Nanobody variants against a DUF2528 family protein from Enterobacterales

Target sequence: MSDVKRYEIIWDAHEDAPVLTVEIDHSICTDVSLHQINNFFINAEDRYLDSDCDITVTVLKMLAVFCFTEQTYQGWNVEGLIDLFKDGNVEGWPPMNGSEGIKILACDVPGVHYDDMEVEEVS

Starting nanobody (VHH) sequence: EVQLLESGGGEVQPGGSLRLSCAASGFTFSDYYMSWYRQAPGKQREWVSTISMNGYASYAESVKGRFTISRDNAKNTLYLQMSSLRAEDTAVYYCAAREATDDVFSRLDGSSVDYWGQGTLVTVKP

A model of the two together, with the target as the first chain:
Amino acid sequence: MSDVKRYEIIWDAHEDAPVLTVEIDHSICTDVSLHQINNFFINAEDRYLDSDCDITVTVLKMLAVFCFTEQTYQGWNVEGLIDLFKDGNVEGWPPMNGSEGIKILACDVPGVHYDDMEVEEVS
Amino acid sequence: EVQLLESGGGEVQPGGSLRLSCAASGFTFSDYYMSWYRQAPGKQREWVSTISMNGYASYAESVKGRFTISRDNAKNTLYLQMSSLRAEDTAVYYCAAREATDDVFSRLDGSSVDYWGQGTLVTVKP
Repeated sequence: MSDVKRYEIIWDAHEDAPVLTVEIDHSICTDVSLHQINNFFINAEDRYLDSDCDITVTVLKMLAVFCFTEQTYQGWNVEGLIDLFKDGNVEGWPPMNGSEGIKILACDVPGVHYDDMEVEEVS
Repeated sequence: EVQLLESGGGEVQPGGSLRLSCAASGFTFSDYYMSWYRQAPGKQREWVSTISMNGYASYAESVKGRFTISRDNAKNTLYLQMSSLRAEDTAVYYCAAREATDDVFSRLDGSSVDYWGQGTLVTVKP
């Protein structure tokens, strides 16, 4: 039986509130797999505890940091963003095409807008 | 002085095995992600594998299931066990070190690498 769930990760602090949409088949991308992703990077225990010991939330927040950072520079369509993860090309991350149970469905491009800038003279 | 000294390269028949070593000095080995990269003649350097400070490993798809990265933090040594070798694995293999940071940006082009070794040649005979 598949165990497919869809998640939205929202950058609420950003004016545009960009959204990353991800689908996880938990029968394939298990808690063991999610812990392996988290543990590859430093501060894994702190992230896990900070997310109330929810490994899915932990990993999805990490993925959103990567994806929103990438999109700020590149603005990939979803296929281009998925292609970054193919062949193990993003260190520590599985493919994002669903083959290992995790799939990016959509990712907004965070805006950097002239009208959001404030100038202050400091000395 | 930081040094990364690779050894264990050589010639091998297809399907054979080799074990590469990289002896590290001059930095706190346990604070670094350690990686292997390789460069075949006439090609760009490509990422092979990385191991985190706590032994969690990531591999390029082309080597997954055939290569095993490991580290011994007590000996400041990085290893790559290569098996089921193919002609396309012929390359100079480089040890690389990247200091761990809070950022989770995984650039595999080598731009984040702090230290490189000099390389050891692996030749898989036809």

The site on the DUF2528 protein comprised a helix end and loop at N39 to I42, a helical face around V65 and F66, and a loop from D87 to W93. In the starting binder, Y33 of CDR1 and several CDR2 residues surrounded target F40, while CDR3 reached the helical face and the loop around target E91.

All structures and effects here were predicted, and none was measured. Numbering is sequential along each chain and follows no antibody scheme. Mutations always refer to the binder, and each variant was compared with its parent, the best design up to that point.

The first variant combined R98S and S106I in CDR3. R98 had formed a salt bridge with target E91, while S106 had only grazed target N89, V90 and E91. This variant was dropped, as it was predicted to bind worse. It could not be placed on the target with confidence. Losing the charge partner of a carboxylate was a plausible cause, although the two mutations were not separated.

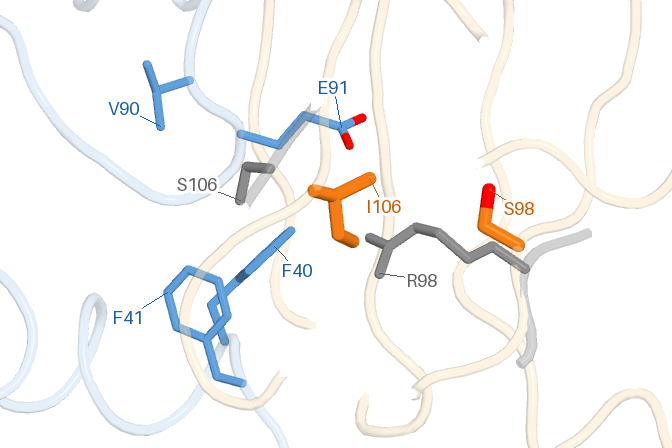
S106I and R98S beside target F40, F41, V90 and E91, with old side chains gray, new ones orange and target residues blue. Only one of the repeated predictions is pictured each time, with dashes for its possible hydrogen bonds; only those that persist from model to model count as bonds in the text.

T101D and F105G came next, also in CDR3. T101 had lain at the edge of target I42, and F105 had rested against target F66 and T69. The prediction was that the pair left binding about unchanged, so the parent stayed. D101 remained peripheral, and G105 only brushed target F41, F66 and W93. The contacts did not explain why losing an aromatic ring cost so little.

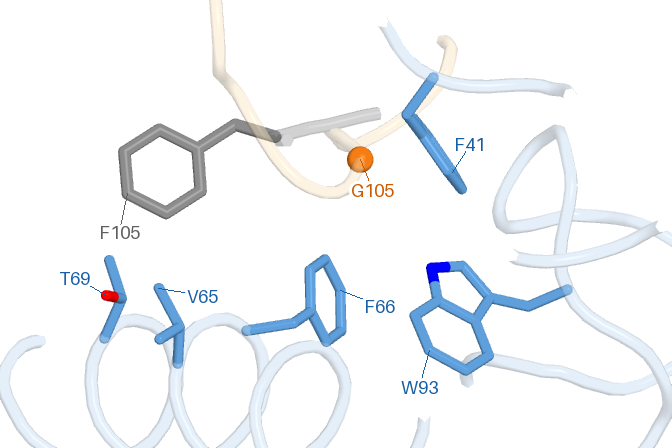
F105G with target F41, V65, F66, T69 and W93.

Another variant carried T50R and Y56T in CDR2 with R98Y and D102M in CDR3. T50 and Y56 had flanked target F40 and hydrogen bonded to target E91 and N39, respectively. R98 had paired with target E91, and D102 had skirted target I42 and N43. Compared with the parent, this binder showed a large loss of predicted affinity. No reliable binding geometry emerged, perhaps because both polar partners of target E91 had been replaced by bulky residues at once.

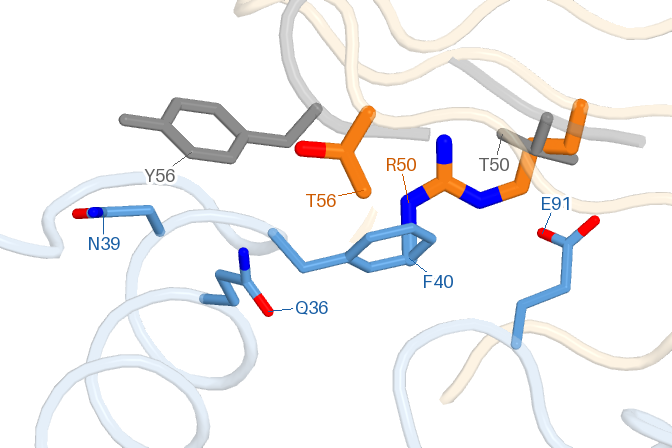
T50R and Y56T with target Q36, N39, F40 and E91.

V104L and S106V changed the middle of CDR3, where V104 had leaned on target F41 and V65 and S106 had scarcely reached target N89 to E91. With both installed, the nanobody was predicted to be a far superior binder, and it became the parent. L104 kept the valine's contacts, added target M62 and hydrogen bonded through its backbone to target W93. V106 lay against target E91 and formed a backbone-to-backbone hydrogen bond with it. The longer leucine probably filled the hydrophobic patch better, and the β-branched valine may have favored an extended backbone, but neither mutation was tested alone.

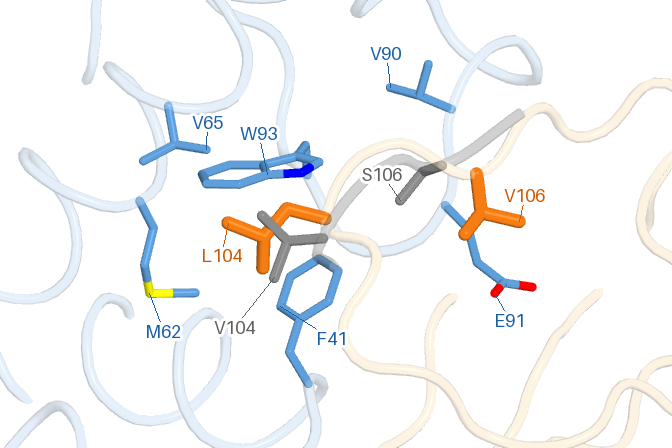
V104L and S106V with target F41, M62, V65, V90, E91 and W93.

S52N, L104I, V106G and D109R were then made together. S52 in CDR2 had touched target F40, L104 and V106 had held the contacts just described, and D109 had lacked a steady partner. The variant was set aside, with much weaker modelled binding. The nanobody shifted on the target: I104 moved to target F66 and T69, and G106 lost the backbone bond to target E91. N52 bonded to the backbone of target N39 and F40, and R109 to target N89, but the disruption of CDR3 apparently outweighed these additions.

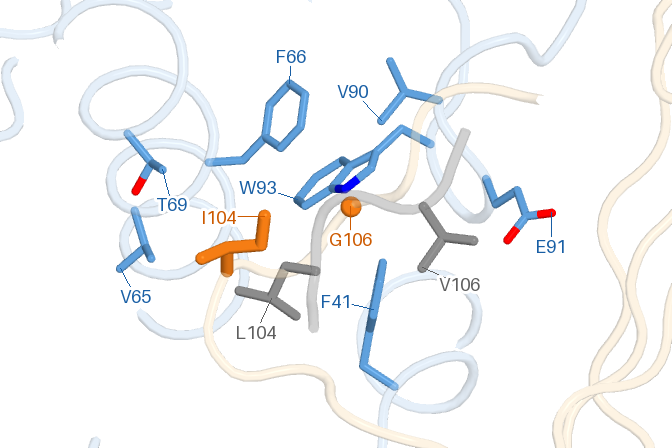
L104I and V106G with target F41, V65, F66, T69, V90, E91 and W93.

T101Y alone enlarged a residue that had made only glancing contact with target I42. It was expected to weaken binding greatly. The tyrosine gained no packing of its own, while binder V106 lost its backbone bond to target E91 and framework residue E61 let go of target D87. A few contacts formed elsewhere, so the ring may have acted indirectly, by changing how CDR3 sat.

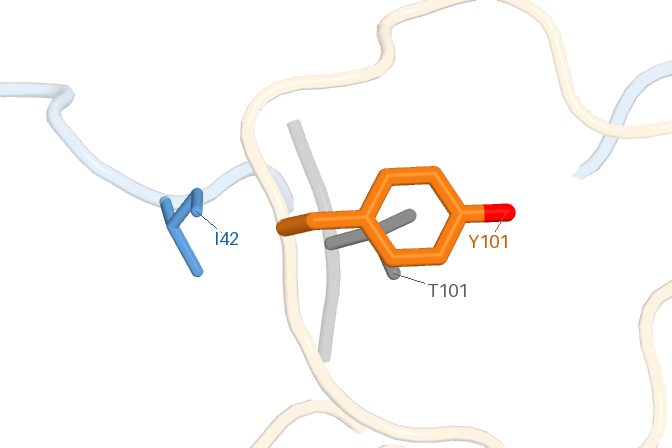
T101Y with target I42.

F105G was tried by itself, removing a ring that in this parent had lain on target F66 and V90. Relative to the parent, the binder lost predicted affinity. Glycine made only faint contacts, and binder E61 again parted from target D87. Since the same mutation had been tolerated alongside T101D in the starting design, the value of the ring seemed to depend on the surrounding loop.

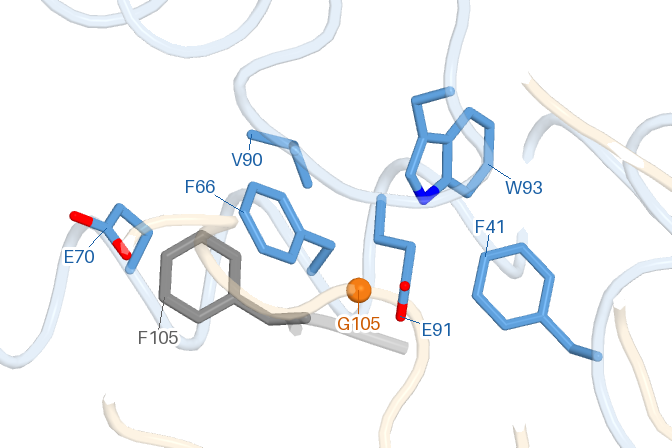
F105G with target F41, F66, E70, V90, E91 and W93.

T50N was paired with D103N. T50 had sat against target F40 and E91, hydrogen bonding to the latter, and D103 in CDR3 had just reached target F41. With these mutations in place, the nanobody was modelled as a far inferior binder. Both asparagines reproduced the old contacts, which left the loss unexplained. One possibility was that threonine's branched shape fitted beside target F40 better than an amide did.

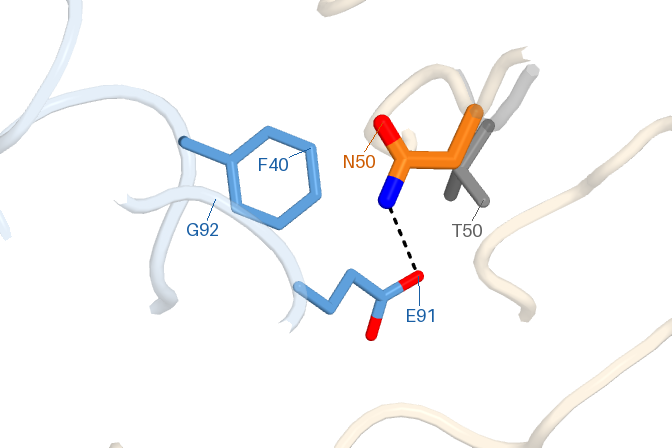
T50N with target F40, E91 and G92.

L108T replaced a CDR3 leucine that had stretched along target G88 to E91 and shared a backbone hydrogen bond with target N89. The L108T variant was a keeper, predicted to bind better, and became the parent. T108 retained that bond and the packing against target N89 and E91, and added hydrogen bonds to the backbone of target G88 and N89. A small hydroxyl side chain probably suited the exposed peptide groups of this loop.

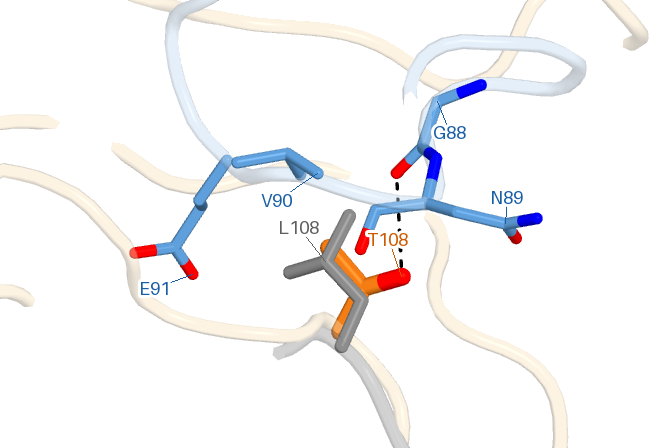
L108T with target G88, N89, V90 and E91.

Y33F removed the hydroxyl from a CDR1 tyrosine that had pressed against target F40 and hydrogen bonded to its backbone. The expectation was of essentially unchanged binding, and the mutation was not kept. F33 still met target F40 and now touched target I42, as did binder M53. The added nonpolar contact may have offset the missing bond.

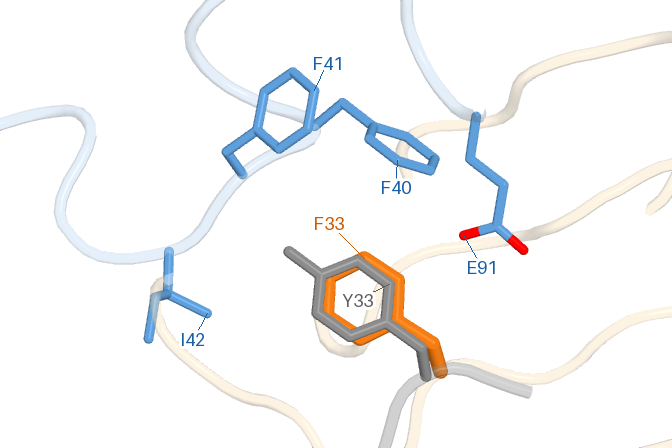
Y33F with target F40, F41, I42 and E91.

D103K reversed the charge of a residue that had hardly touched target F41. Against the parent, this binder showed no real change in computed affinity and was not carried forward. The lysine was equally peripheral, which suggested that charge mattered little here. It also made T50N the likelier source of the loss predicted for T50N with D103N.

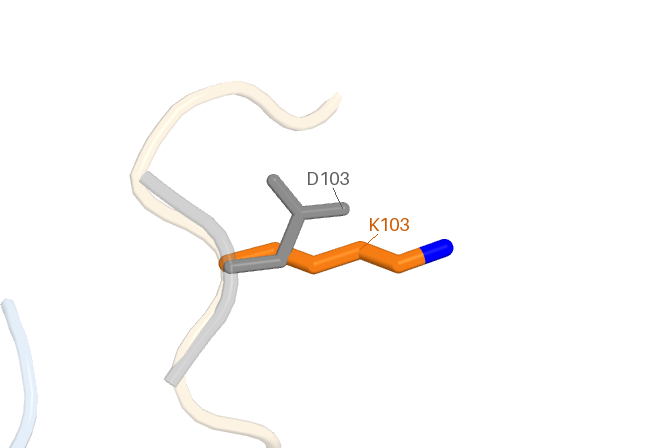
D103K, with no target residue near enough to be drawn.

Y56F altered a CDR2 tyrosine that, in this parent, had rested on target N39 and F40 without a hydrogen bond. With Y56F installed, the nanobody was predicted to be an equivalent binder, and the parent was retained. Phenylalanine made the same contacts, so the ring seemed sufficient in this setting.

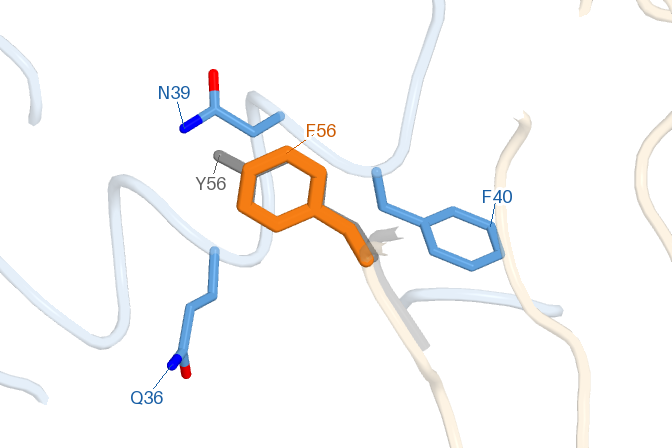
Y56F with target Q36, N39 and F40.

S35H in CDR1 was combined with R98K, F105Y and R107T in CDR3. S35 had bordered target E91, and R98 had formed the salt bridge to it. F105 had covered target F66 and V90, and R107 had grazed target E70 and N89. This variant was discarded, being predicted to bind far worse. Its placement was too uncertain to assign contacts. The same had happened with both earlier variants lacking R98, hinting that even lysine could not stand in for arginine, though other mutations were always present.

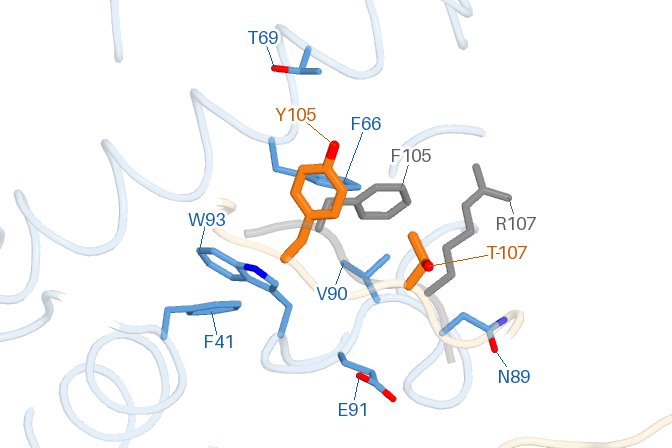
F105Y and R107T with target F41, F66, T69, N89, V90, E91 and W93.

V106S and T108V changed two residues whose backbones had paired with target E91 and N89, respectively. The T108 hydroxyl had also bonded to the backbone of target G88 and N89. Together the mutations were predicted to weaken binding sharply. Both backbone pairings survived, but valine, though shaped like threonine, could not supply the hydroxyl's bonds. That loss, and perhaps a more flexible loop with serine at 106, could have accounted for the result.

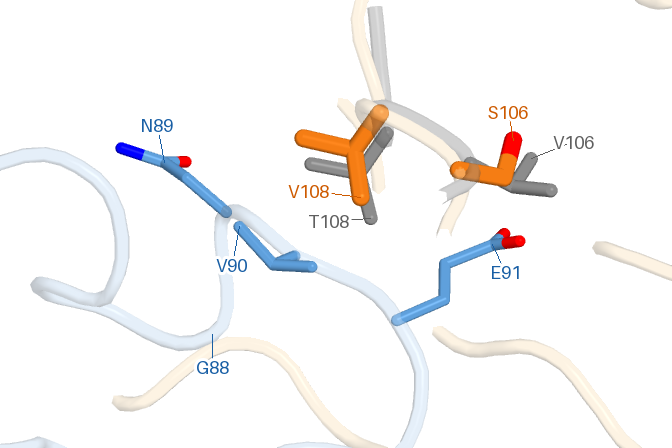
T108V and V106S with target G88, N89, V90 and E91.

S52N and S58A in CDR2 were joined by D103E and T108L. Both serines had touched target F40, with S58 also bonding to the backbone of target G92. D103 had skirted target F41, and T108 had bonded to target G88 and N89. In comparison to the parent, this binder gained predicted affinity, and all four mutations were carried forward. N52 hydrogen bonded to the backbone of target N39 and F40, A58 stayed against target F40, and E103 remained marginal. L108 again spanned target G88 to E91, and binder E61 regained target D87. Because threonine had outranked leucine at 108 before, the gain probably arose from the other mutations or from the combination. An amide satisfying backbone groups at a helix end made N52 a candidate, although it had not rescued the earlier variant with a disrupted CDR3.

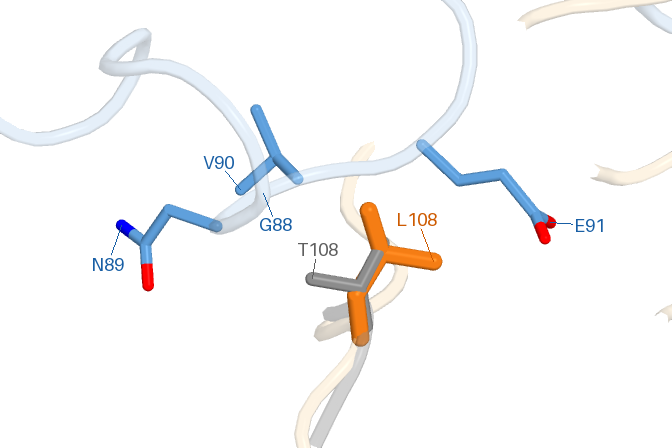
T108L with target G88, N89, V90 and E91.

S35K, T50N, T101Y and R107W followed. T50 had engaged target F40 and E91, whereas the others had made light contacts: S35 with target E91, T101 with target I42, and R107 with target N89 and V90. Carrying all four, the nanobody was computed to be a much poorer binder. K35 formed a salt bridge with target E91 and W107 settled on target L84, N89 and V90, but binder A58, E61 and F105 each lost a contact. T50N and T101Y had both appeared in large predicted losses before and may have masked any benefit.

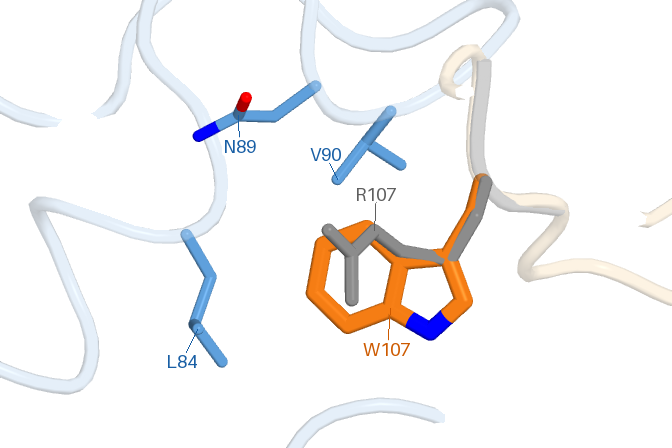
R107W with target L84, N89 and V90.

L104Y was made with R107Q. L104 had nestled among target F41, M62 and V65, and R107 had brushed target N89 and V90. The variant was dropped for far weaker predicted binding. Y104 kept the leucine's partners and added target R47, while Q107 had no steady contact. Framework W47 lost target G88, and binder E61 lost its bond to target D87. Tyrosine may have been too large or polar for the patch, though R107Q could have contributed.

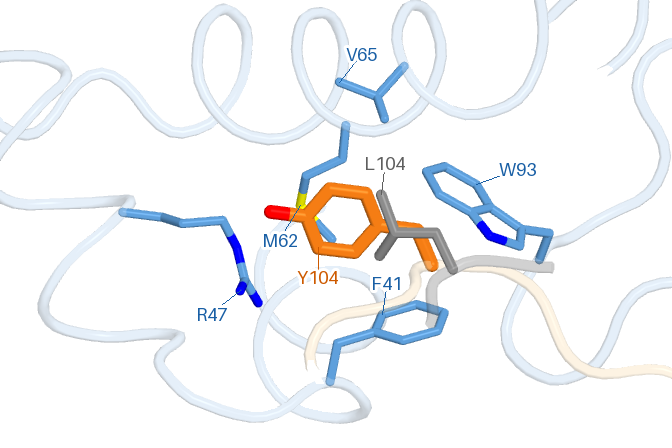
L104Y with target F41, R47, M62, V65 and W93.

A100Y put a ring on a CDR3 residue that had only just reached target I42. The prediction was that it weakened binding substantially. Y100 did pack against target I42, but binder W47 and F105 lost contact with target G88 and E70, respectively, and binder Y56 lost a hydrogen bond to target N39. The extra bulk probably made one local contact at the expense of the wider fit.

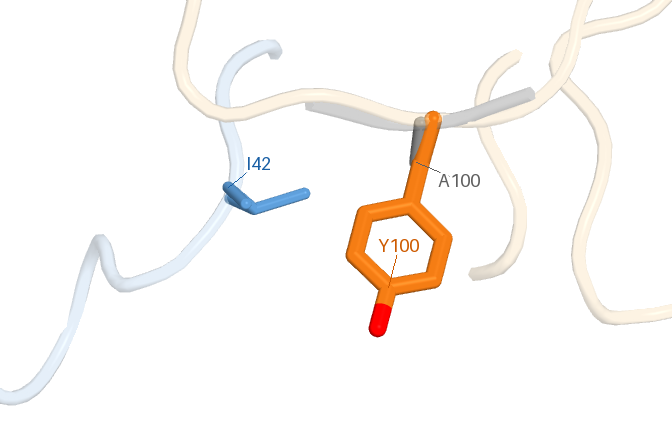
A100Y with target I42.

The best design overall was the variant that added S52N, S58A, D103E and T108L. It differed from the start by S52N, S58A, D103E, V104L and S106V, had a confidently modelled interface, and was predicted to bind far better than the starting nanobody.

Final sequence: EVQLLESGGGEVQPGGSLRLSCAASGFTFSDYYMSWYRQAPGKQREWVSTINMNGYAAYAESVKGRFTISRDNAKNTLYLQMSSLRAEDTAVYYCAAREATDELFVRLDGSSVDYWGQGTLVTVKP

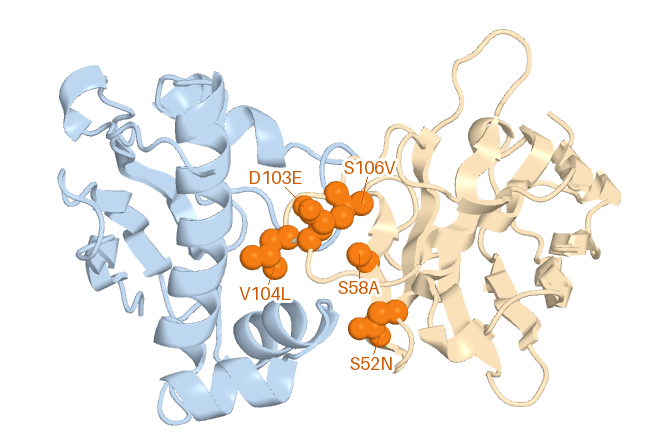
The whole final complex, with the target pale blue, the binder pale orange and side chains that differ from the start as orange spheres.

Taken together, the predictions favored a hydrophobic CDR3 segment, with leucine at 104 against target F41, M62 and V65, phenylalanine at 105 over target F66 and V90, and valine at 106 pairing with the backbone of target E91. Position 108 could follow that target loop with either leucine's packing or threonine's hydrogen bonds. The side chain of target E91 was best served by binder R98 and T50. Around target F40, the favored binder had aromatic rings at 33 and 56, where either hydroxyl appeared dispensable when tested, along with asparagine at 52 and a small residue at 58. Position 103 accepted either charge.

The predictions argued against tyrosine at binder positions 100 and 101, beside target I42. With less certainty, because the mutations came in groups, they also disfavored replacing R98 or T50, putting isoleucine or tyrosine at 104, and putting glycine or serine at 106.